Editing an antibody Fv against Bacteroides PRTRC system protein C

The target was PRTRC system protein C from Bacteroides, or possibly one domain of it: MALECTNLERVFKYKDTILSDPNPALSADEVLLFYSNHYPELTTSSIKSEISEEGKMVFTFQTTIGTKG

The starting binder was an antibody Fv with heavy-chain and light-chain variable domains: VH: QVQLVQSGAEVKKPGSSVKVSCKASGGTLGFSADSWVRQAPGQGLEWMGGILFLFSVANYAQKFQGRVTITADESTSTAYMELSSLRSEDTAVYYCARDKPEPSSDGSHPVFFLDIWGQGTTVTVSS VL: QSALTQPASVSASPGQSITISCTGTSSDVGYYNYVSWYQQHPGKAPKLLIFDDSRRPSGVSHRFSGSKSGNTASLTISGLQAEDEADYYCSSELPYLQFVFGTGTKVTVL

A model of the two together, with the target as the first chain:
Amino acid sequence: MALECTNLERVFKYKDTILSDPNPALSADEVLLFYSNHYPELTTSSIKSEISEEGKMVFTFQTTIGTKG
Amino acid sequence: QVQLVQSGAEVKKPGSSVKVSCKASGGTLGFSADSWVRQAPGQGLEWMGGILFLFSVANYAQKFQGRVTITADESTSTAYMELSSLRSEDTAVYYCARDKPEPSSDGSHPVFFLDIWGQGTTVTVSS
Amino acid sequence: QSALTQPASVSASPGQSITISCTGTSSDVGYYNYVSWYQQHPGKAPKLLIFDDSRRPSGVSHRFSGSKSGNTASLTISGLQAEDEADYYCSSELPYLQFVFGTGTKVTVL
Repeated sequence: MALECTNLERVFKYKDTILSDPNPALSADEVLLFYSNHYPELTTSSIKSEISEEGKMVFTFQTTIGTKG
Repeated sequence: QVQLVQSGAEVKKPGSSVKVSCKASGGTLGFSADSWVRQAPGQGLEWMGGILFLFSVANYAQKFQGRVTITADESTSTAYMELSSLRSEDTAVYYCARDKPEPSSDGSHPVFFLDIWGQGTTVTVSS
Repeated sequence: QSALTQPASVSASPGQSITISCTGTSSDVGYYNYVSWYQQHPGKAPKLLIFDDSRRPSGVSHRFSGSKSGNTASLTISGLQAEDEADYYCSSELPYLQFVFGTGTKVTVL
């Protein structure tokens, strides 16, 4: 079955920093944009998402400059 | 320097609504939030709600849920707070304030606080 | 959300130090709830004195210091001066960029 994302607490991370959720109505992309004022390098970042062992939706902002697959 | 300039004093009757404006000048609100705080005569400060300006997404204190609406007009750098179904206990000075994010000292988390305040708008609710 | 508890008033003579407490619960003045302090003179808008529990913005006197322990934050004013006579409010950052204020403390300089 698909995950029930509406029941998961959201956690945002950048490097080793936990970023508070500014508003549950924002998408992860909007949260990233919100924090770009603080962390200008985030304007070129990607978002990795996963579900933690505690059942939380974890969004990690990653600066991908120079990352090639 | 960013300054917040609010609309002028208002006298209202019970049951009506009031809409207070808060215009940023000398800068941009951008990714800032705009918070609304009121203070009844001789009383303390009370947070009412706030809006993420660029996203026009608001959040409200439970006490005001259903009576307060906060909106933003990006083109004029202005936020608005509308309080409906006014009662005499809504007589107060209404402040807008900018919620300015800052990295903590060790960079471990962002910090939010109200660094710039408008001059206040007196709203009087009387028959 | 209930206001944070502050003493109603505190007074001292010039040159003395005072401390104003701001007490809440683990859900509003805990480890992850960052406290700010505001000074308000009569008829004026509040002015930020302390944020992130203990930091001073530029332009604020070193006589103002903040701390937090358990569920209580404290503002200390050392070397009390006449212009420090004002109302002082704590506030705490809640999830989703919400805030709660303390009940306020009137400081009187004797």

Numbering is sequential along each chain and follows no antibody scheme. The site on the target combined a loop region, from D16 to L26, with a helical face bearing E30, L33, F34, Y35, N37 and H38, followed by Y39. Everything said here about structures and outcomes comes from computational predictions, with nothing measured.

Initially, heavy-chain CDR-H1 lay against the helix, CDR-H2 and CDR-H3 each reached both helix and loop, and light-chain CDR-L3 covered target D21 to P24. Each design was compared with the baseline, meaning the best design up to that point.

1. With heavy-chain P110T, the binder was predicted to grip the target better. This CDR-H3 proline had rested against target L19 and Y35. Threonine kept the L19 contact, formed a backbone-to-backbone hydrogen bond with target I18 and also bonded to the backbone of target S20. Proline has neither a backbone NH nor a hydroxyl, so supplying both probably suited the exposed polar groups of this loop. The edit entered the baseline.

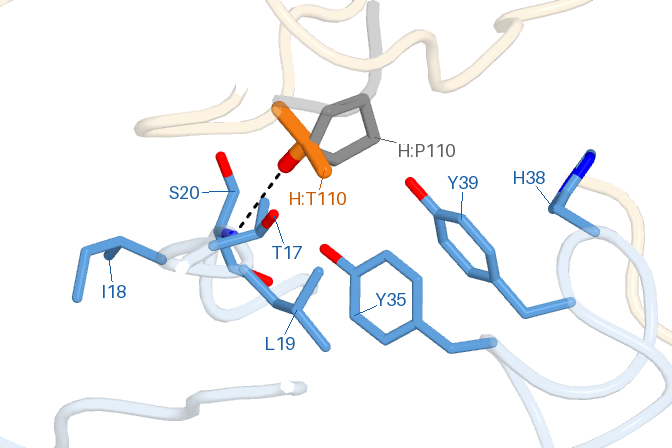
Heavy-chain P110T is shown with the old side chain gray, the new one orange, and target residues including I18, L19, S20 and Y35 blue. Throughout, dashed lines are the polar contacts of just the one model drawn; the description keeps to bonds found in a majority of the models.

2. Scoring heavy-chain F31L suggested about the same predicted binding. In CDR-H1, phenylalanine had touched target L33, F34 and N37, whereas leucine reached only N37. The ring's extra hydrophobic contacts apparently contributed little, and the baseline stayed as it was.

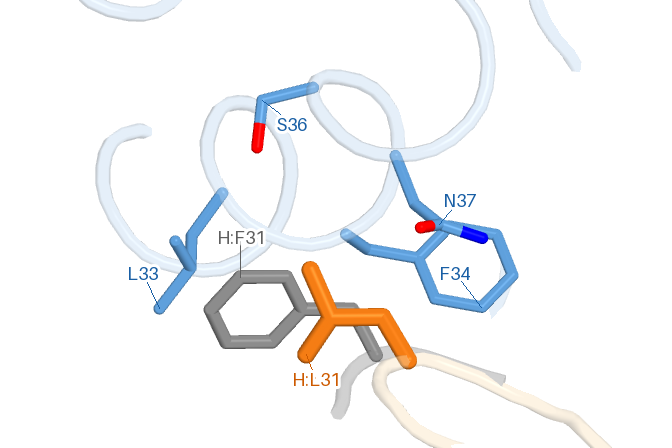
Heavy-chain F31L is shown beside target L33, F34 and N37.

3. The model suggested that heavy-chain S108R had little effect on recognition of the target. Serine and arginine made the same backbone-to-backbone hydrogen bond from CDR-H3 to target I18. Such a bond needs no particular side chain, which may explain the tolerance. This design was set aside.

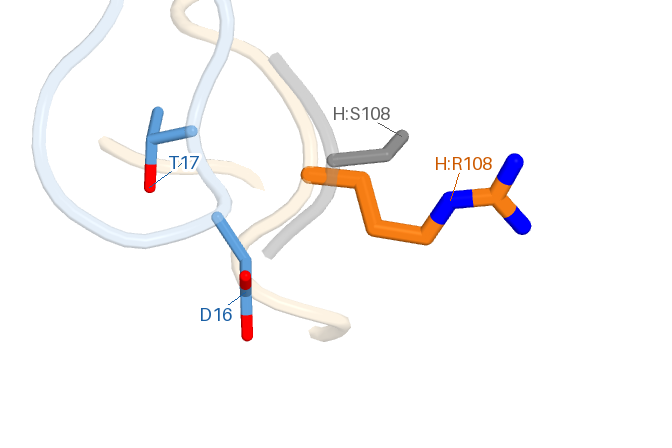
Heavy-chain S108R is shown near target D16 and T17.

4. The design combining heavy-chain S32T with light-chain E93Q and Y96L gave a predicted affinity loss. In CDR-H1, threonine lost the serine's marginal contacts with target F34 and N37. In CDR-L3, glutamine preserved the hydrogen bond to target S20, while leucine retained target D21 and P24 but lost the tyrosine's contact with N23. New heavy-chain contacts with target N23 and Y39 did not compensate. Removing the broad aromatic ring may have hurt, but no edit was isolated, and none was kept.

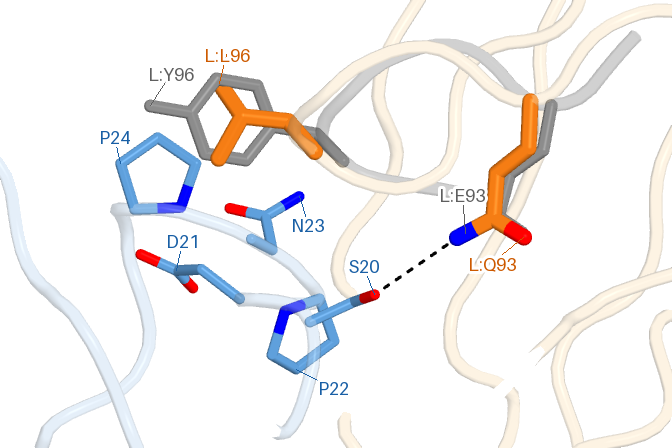
Light-chain Y96L and E93Q are shown with target S20 through P24.

5. With heavy-chain H109S and light-chain E93Q and L97I introduced, the computed affinity fell. Heavy-chain position 109 still only grazed target T17 and I18, and light-chain I97 added target F34 to the existing P22 contact. Target S20, however, lost its hydrogen bond with light-chain position 93, its backbone bond with heavy-chain T110 and its contact with heavy-chain F112. That loosening plausibly explained the result, though the responsible edit was unclear. All three were dropped.

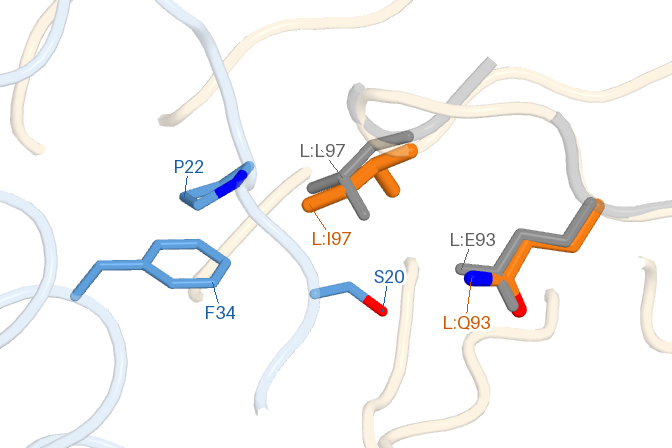
Light-chain L97I and E93Q are shown with target S20, P22 and F34.

6. With heavy-chain G107H, the modelled grip on the target was about the same. The backbone hydrogen bond from this CDR-H3 position to target T17 survived, and the added imidazole ring found no steady partner. The baseline kept glycine.

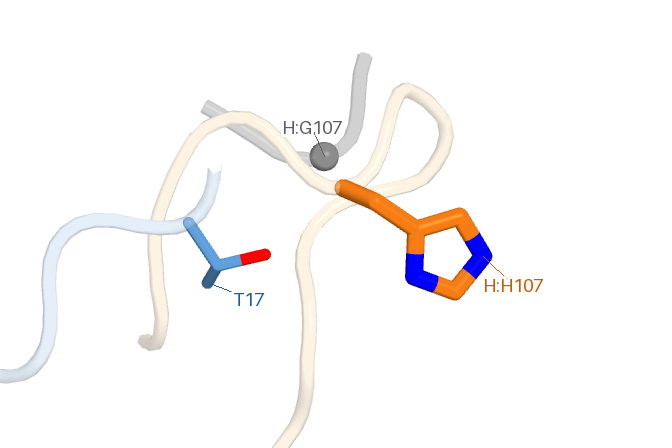
Heavy-chain G107H is shown next to target T17.

7. Scoring heavy-chain F113A pointed to essentially unchanged predicted binding. Neither residue at this CDR-H3 position made lasting contact with the target, so removing the ring presumably took nothing from the interface. The edit was not carried forward.

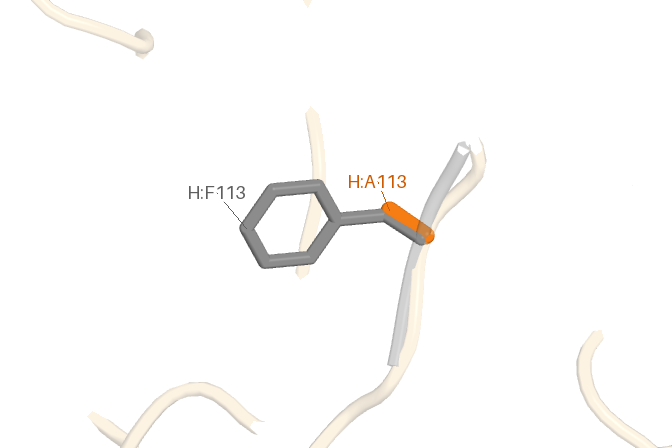
Heavy-chain F113A is shown with no target residue close enough to draw.

8. The model suggested that heavy-chain F31M left recognition much as it was. Methionine retained target L33 and N37 but lost F34, while heavy-chain L54 picked up target L33. A flexible hydrophobic side chain seemed to serve as well as the ring, and the baseline was unchanged.

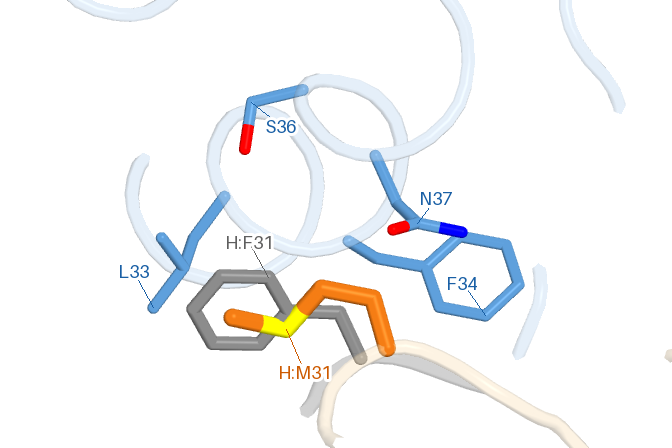
Heavy-chain F31M is shown beside target L33, F34 and N37.

9. The heavy-chain P103T design gave a predicted affinity gain. This CDR-H3 proline had simply leaned on target Y39, whereas threonine hydrogen-bonded to both target H38 and Y39. Heavy-chain F31 also gained a backbone hydrogen bond to target N37. Histidine and tyrosine carry polar groups on their rings, so a small polar partner plausibly suited this end of the helix. This design became the baseline.

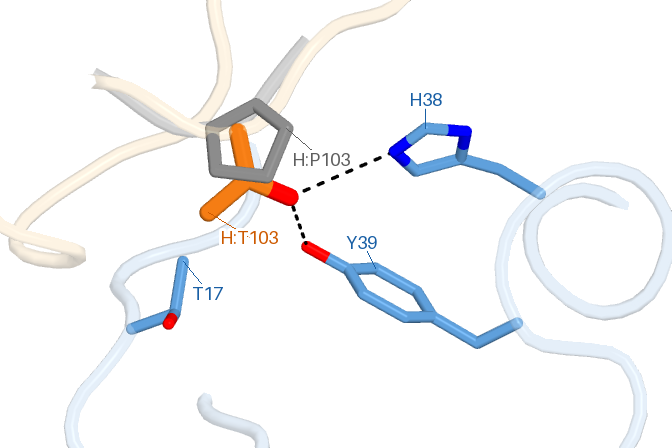
Heavy-chain P103T is shown with target T17, H38 and Y39.

10. With heavy-chain L52Y and T110M and light-chain E93S introduced, the predicted affinity fell sharply. In CDR-H2, leucine had contacted target P22, L26 and F34, but tyrosine held only F34. Methionine kept the backbone bond to target I18 and spread across L19, Y35, H38 and Y39, yet lost the threonine's bonds to the backbone and side chain of target S20. The shorter light-chain S93 lost its bond to that serine too. Abandoning target S20 and fitting the hydrophobic patch poorly could both have mattered, despite new hydrogen bonds from heavy-chain N59 to target P22 and N23. The effects could not be separated, and the design was discarded.

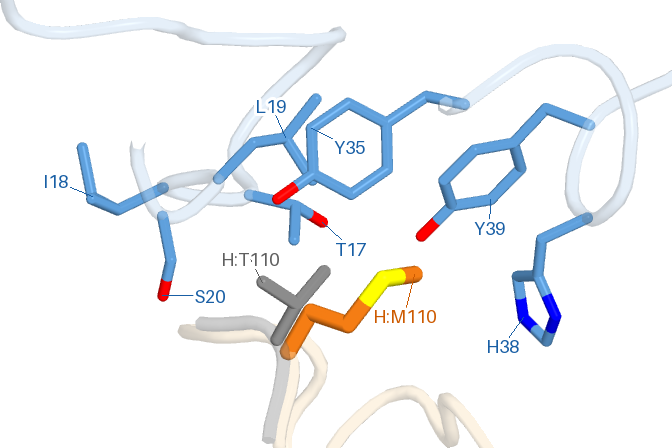
Heavy-chain T110M is shown among target I18, L19, S20, Y35, H38 and Y39.

11. With heavy-chain T28V, the binder was expected to grip about as well as before. Swapping a hydroxyl for a methyl left this CDR-H1 position without a steady target contact. Heavy-chain V57 regained an earlier contact with target L26, to no evident benefit, and the baseline stood.

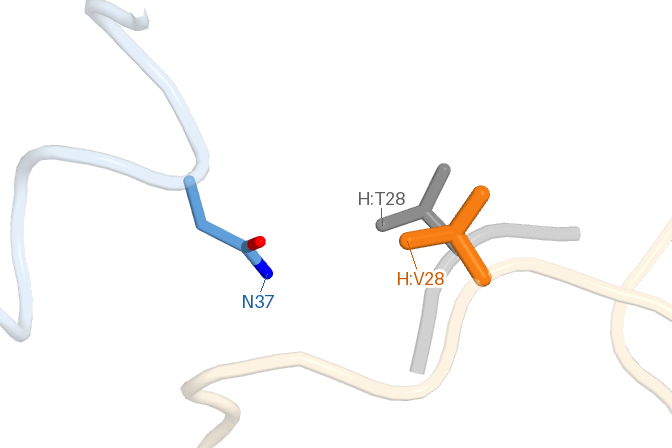
Heavy-chain T28V is shown with target N37.

12. Scoring heavy-chain P101V and S108R together with light-chain D53N suggested better predicted binding. The edited residues' own contacts did not explain it: in CDR-H3, valine touched target H38 as proline had, and arginine kept the backbone bond to target I18, while the CDR-L2 position stayed off the interface. Elsewhere, heavy-chain L54 met target L33, and heavy-chain A58 and H109 gained hydrogen bonds to target N23 and I18, respectively. Heavy-chain F31 lost its contact with target F34 and its bond to N37. The loops may have settled differently, but no single edit could be credited, and heavy-chain S108R alone had been neutral earlier. All three joined the baseline.

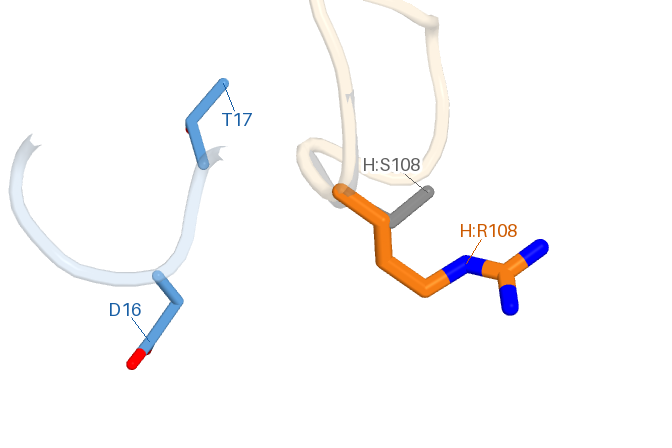
Heavy-chain S108R is shown alongside target D16 and T17.

13. On this baseline, the model suggested that heavy-chain F31L again made little difference to recognition. Phenylalanine now touched only target N37, and leucine did the same, so there was probably little to lose. Phenylalanine stayed.

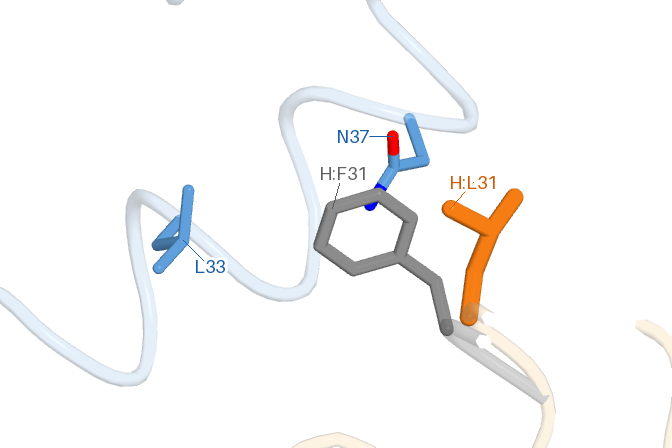
Heavy-chain F31L is shown near target L33 and N37.

14. The design with heavy-chain L52I and T103I and light-chain N33D roughly matched the baseline in predicted affinity. Heavy-chain I52 retained target P22 and F34 but lost L26. Heavy-chain I103 traded a hydrogen bond to target Y39 for packing against T17 and Y39, and the CDR-L1 position remained out of contact. Unless the edits offset one another, a hydroxyl at heavy-chain position 103 was dispensable, and the earlier gain there may have come partly from removing proline. None was adopted.

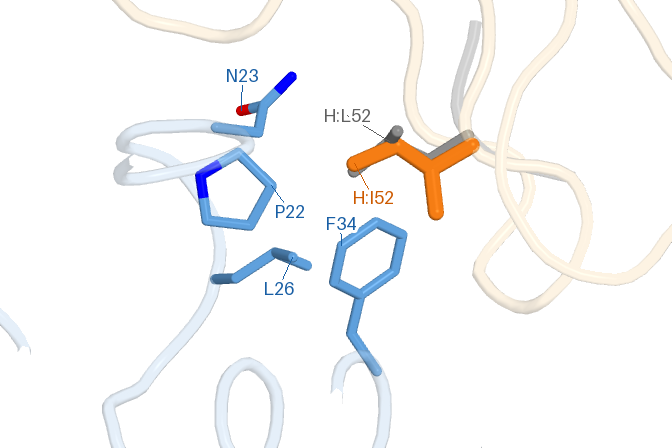
Heavy-chain L52I is shown with target P22, N23, L26 and F34.

15. With heavy-chain F55Y introduced, the computed affinity held steady. This CDR-H2 phenylalanine had lain against target L26, E30, L33 and F34. Tyrosine kept the first two and hydrogen-bonded to the backbone of target E30, perhaps balancing the lost hydrophobic packing. The baseline retained phenylalanine.

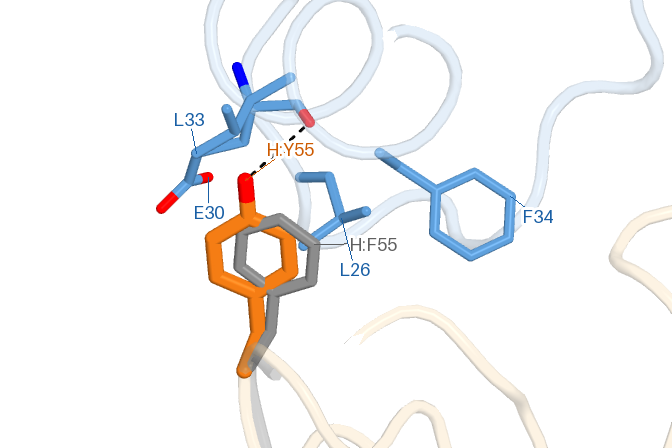
Heavy-chain F55Y is shown against target L26, E30, L33 and F34.

16. With heavy-chain T110I, the binder was predicted to grip the target worse. Isoleucine still contacted target L19 and Y35, but the hydrogen bonds to target I18 and S20 disappeared. Neighbouring heavy-chain H109 also let go of target I18, and heavy-chain A58 lost its bond to target N23. Since threonine and isoleucine are both beta-branched, the result suggested that the hydroxyl and compact size mattered, beyond merely replacing proline. The edit was rejected.

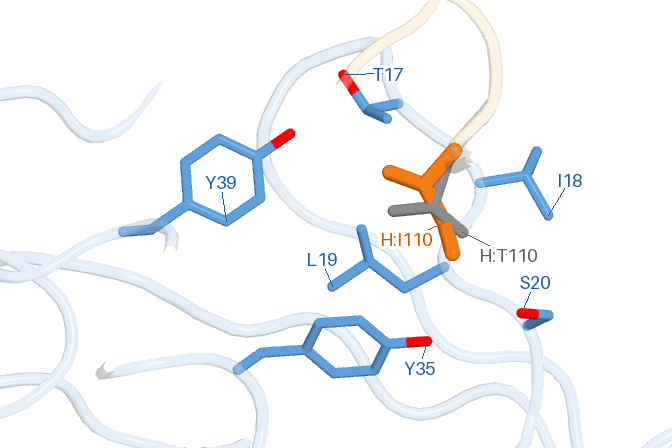
Heavy-chain T110I is shown with target I18, L19, S20 and Y35.

17. Scoring heavy-chain H109R suggested little change in predicted binding. Histidine had bonded to the backbone of target I18 and touched both I18 and S20. Arginine stayed against target I18 and hydrogen-bonded to S20 instead, apparently an even exchange. The baseline kept histidine.

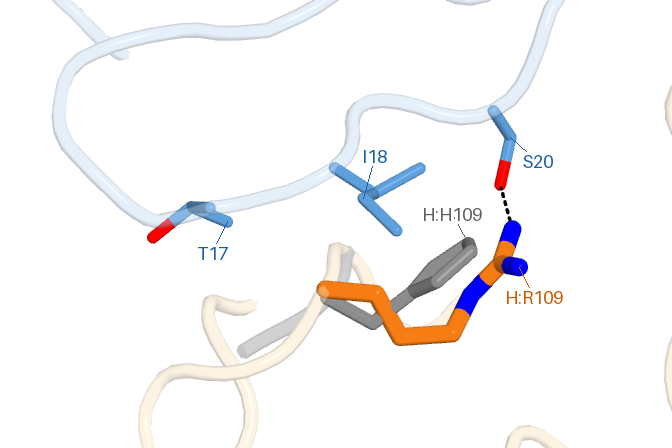
Heavy-chain H109R is shown with target T17, I18 and S20.

The best overall was design 12, carrying heavy-chain P101V, P103T, S108R and P110T plus light-chain D53N. It was predicted to bind far better than the start, with a confidently modelled interface. Its sequence was: VH: QVQLVQSGAEVKKPGSSVKVSCKASGGTLGFSADSWVRQAPGQGLEWMGGILFLFSVANYAQKFQGRVTITADESTSTAYMELSSLRSEDTAVYYCARDKVETSSDGRHTVFFLDIWGQGTTVTVSS VL: QSALTQPASVSASPGQSITISCTGTSSDVGYYNYVSWYQQHPGKAPKLLIFDNSRRPSGVSHRFSGSKSGNTASLTISGLQAEDEADYYCSSELPYLQFVFGTGTKVTVL

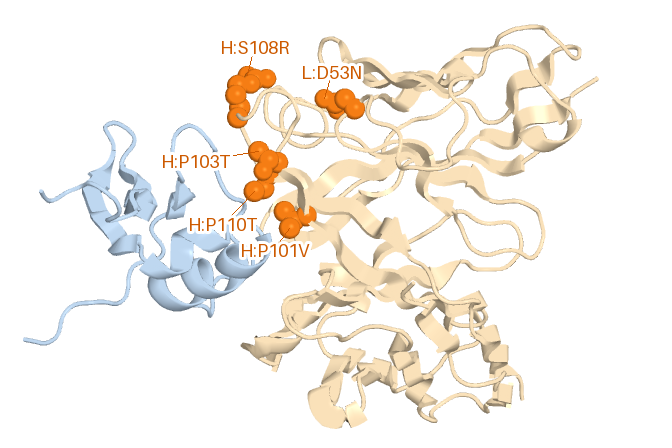
The final complex is shown with the target pale blue, the binder pale orange and side chains that differ from the start as orange spheres.

For this target, the predictions favored hydrogen bonding along its loop from T17 to S20. The clearest preference was threonine at heavy-chain position 110, supported by backbone bonds from heavy-chain positions 107 and 108, where side chains could vary. Light-chain E93 also held target S20, though it was never edited alone. Near target H38 and Y39, heavy-chain position 103 did better with threonine than proline, and isoleucine appeared tolerable.

The favored design also kept hydrophobic heavy-chain L52 and F55 over target L26 and F34, aromatic heavy-chain F112 against target F34 and Y35, and light-chain Y96 and L97 over target D21 to P24. Heavy-chain position 31 accepted leucine or methionine, 55 tyrosine and 109 arginine. The predictions argued tentatively against tyrosine at heavy-chain position 52 or leucine at light-chain position 96, and most consistently against trading the hydrogen bonds at target S20 for hydrophobic bulk.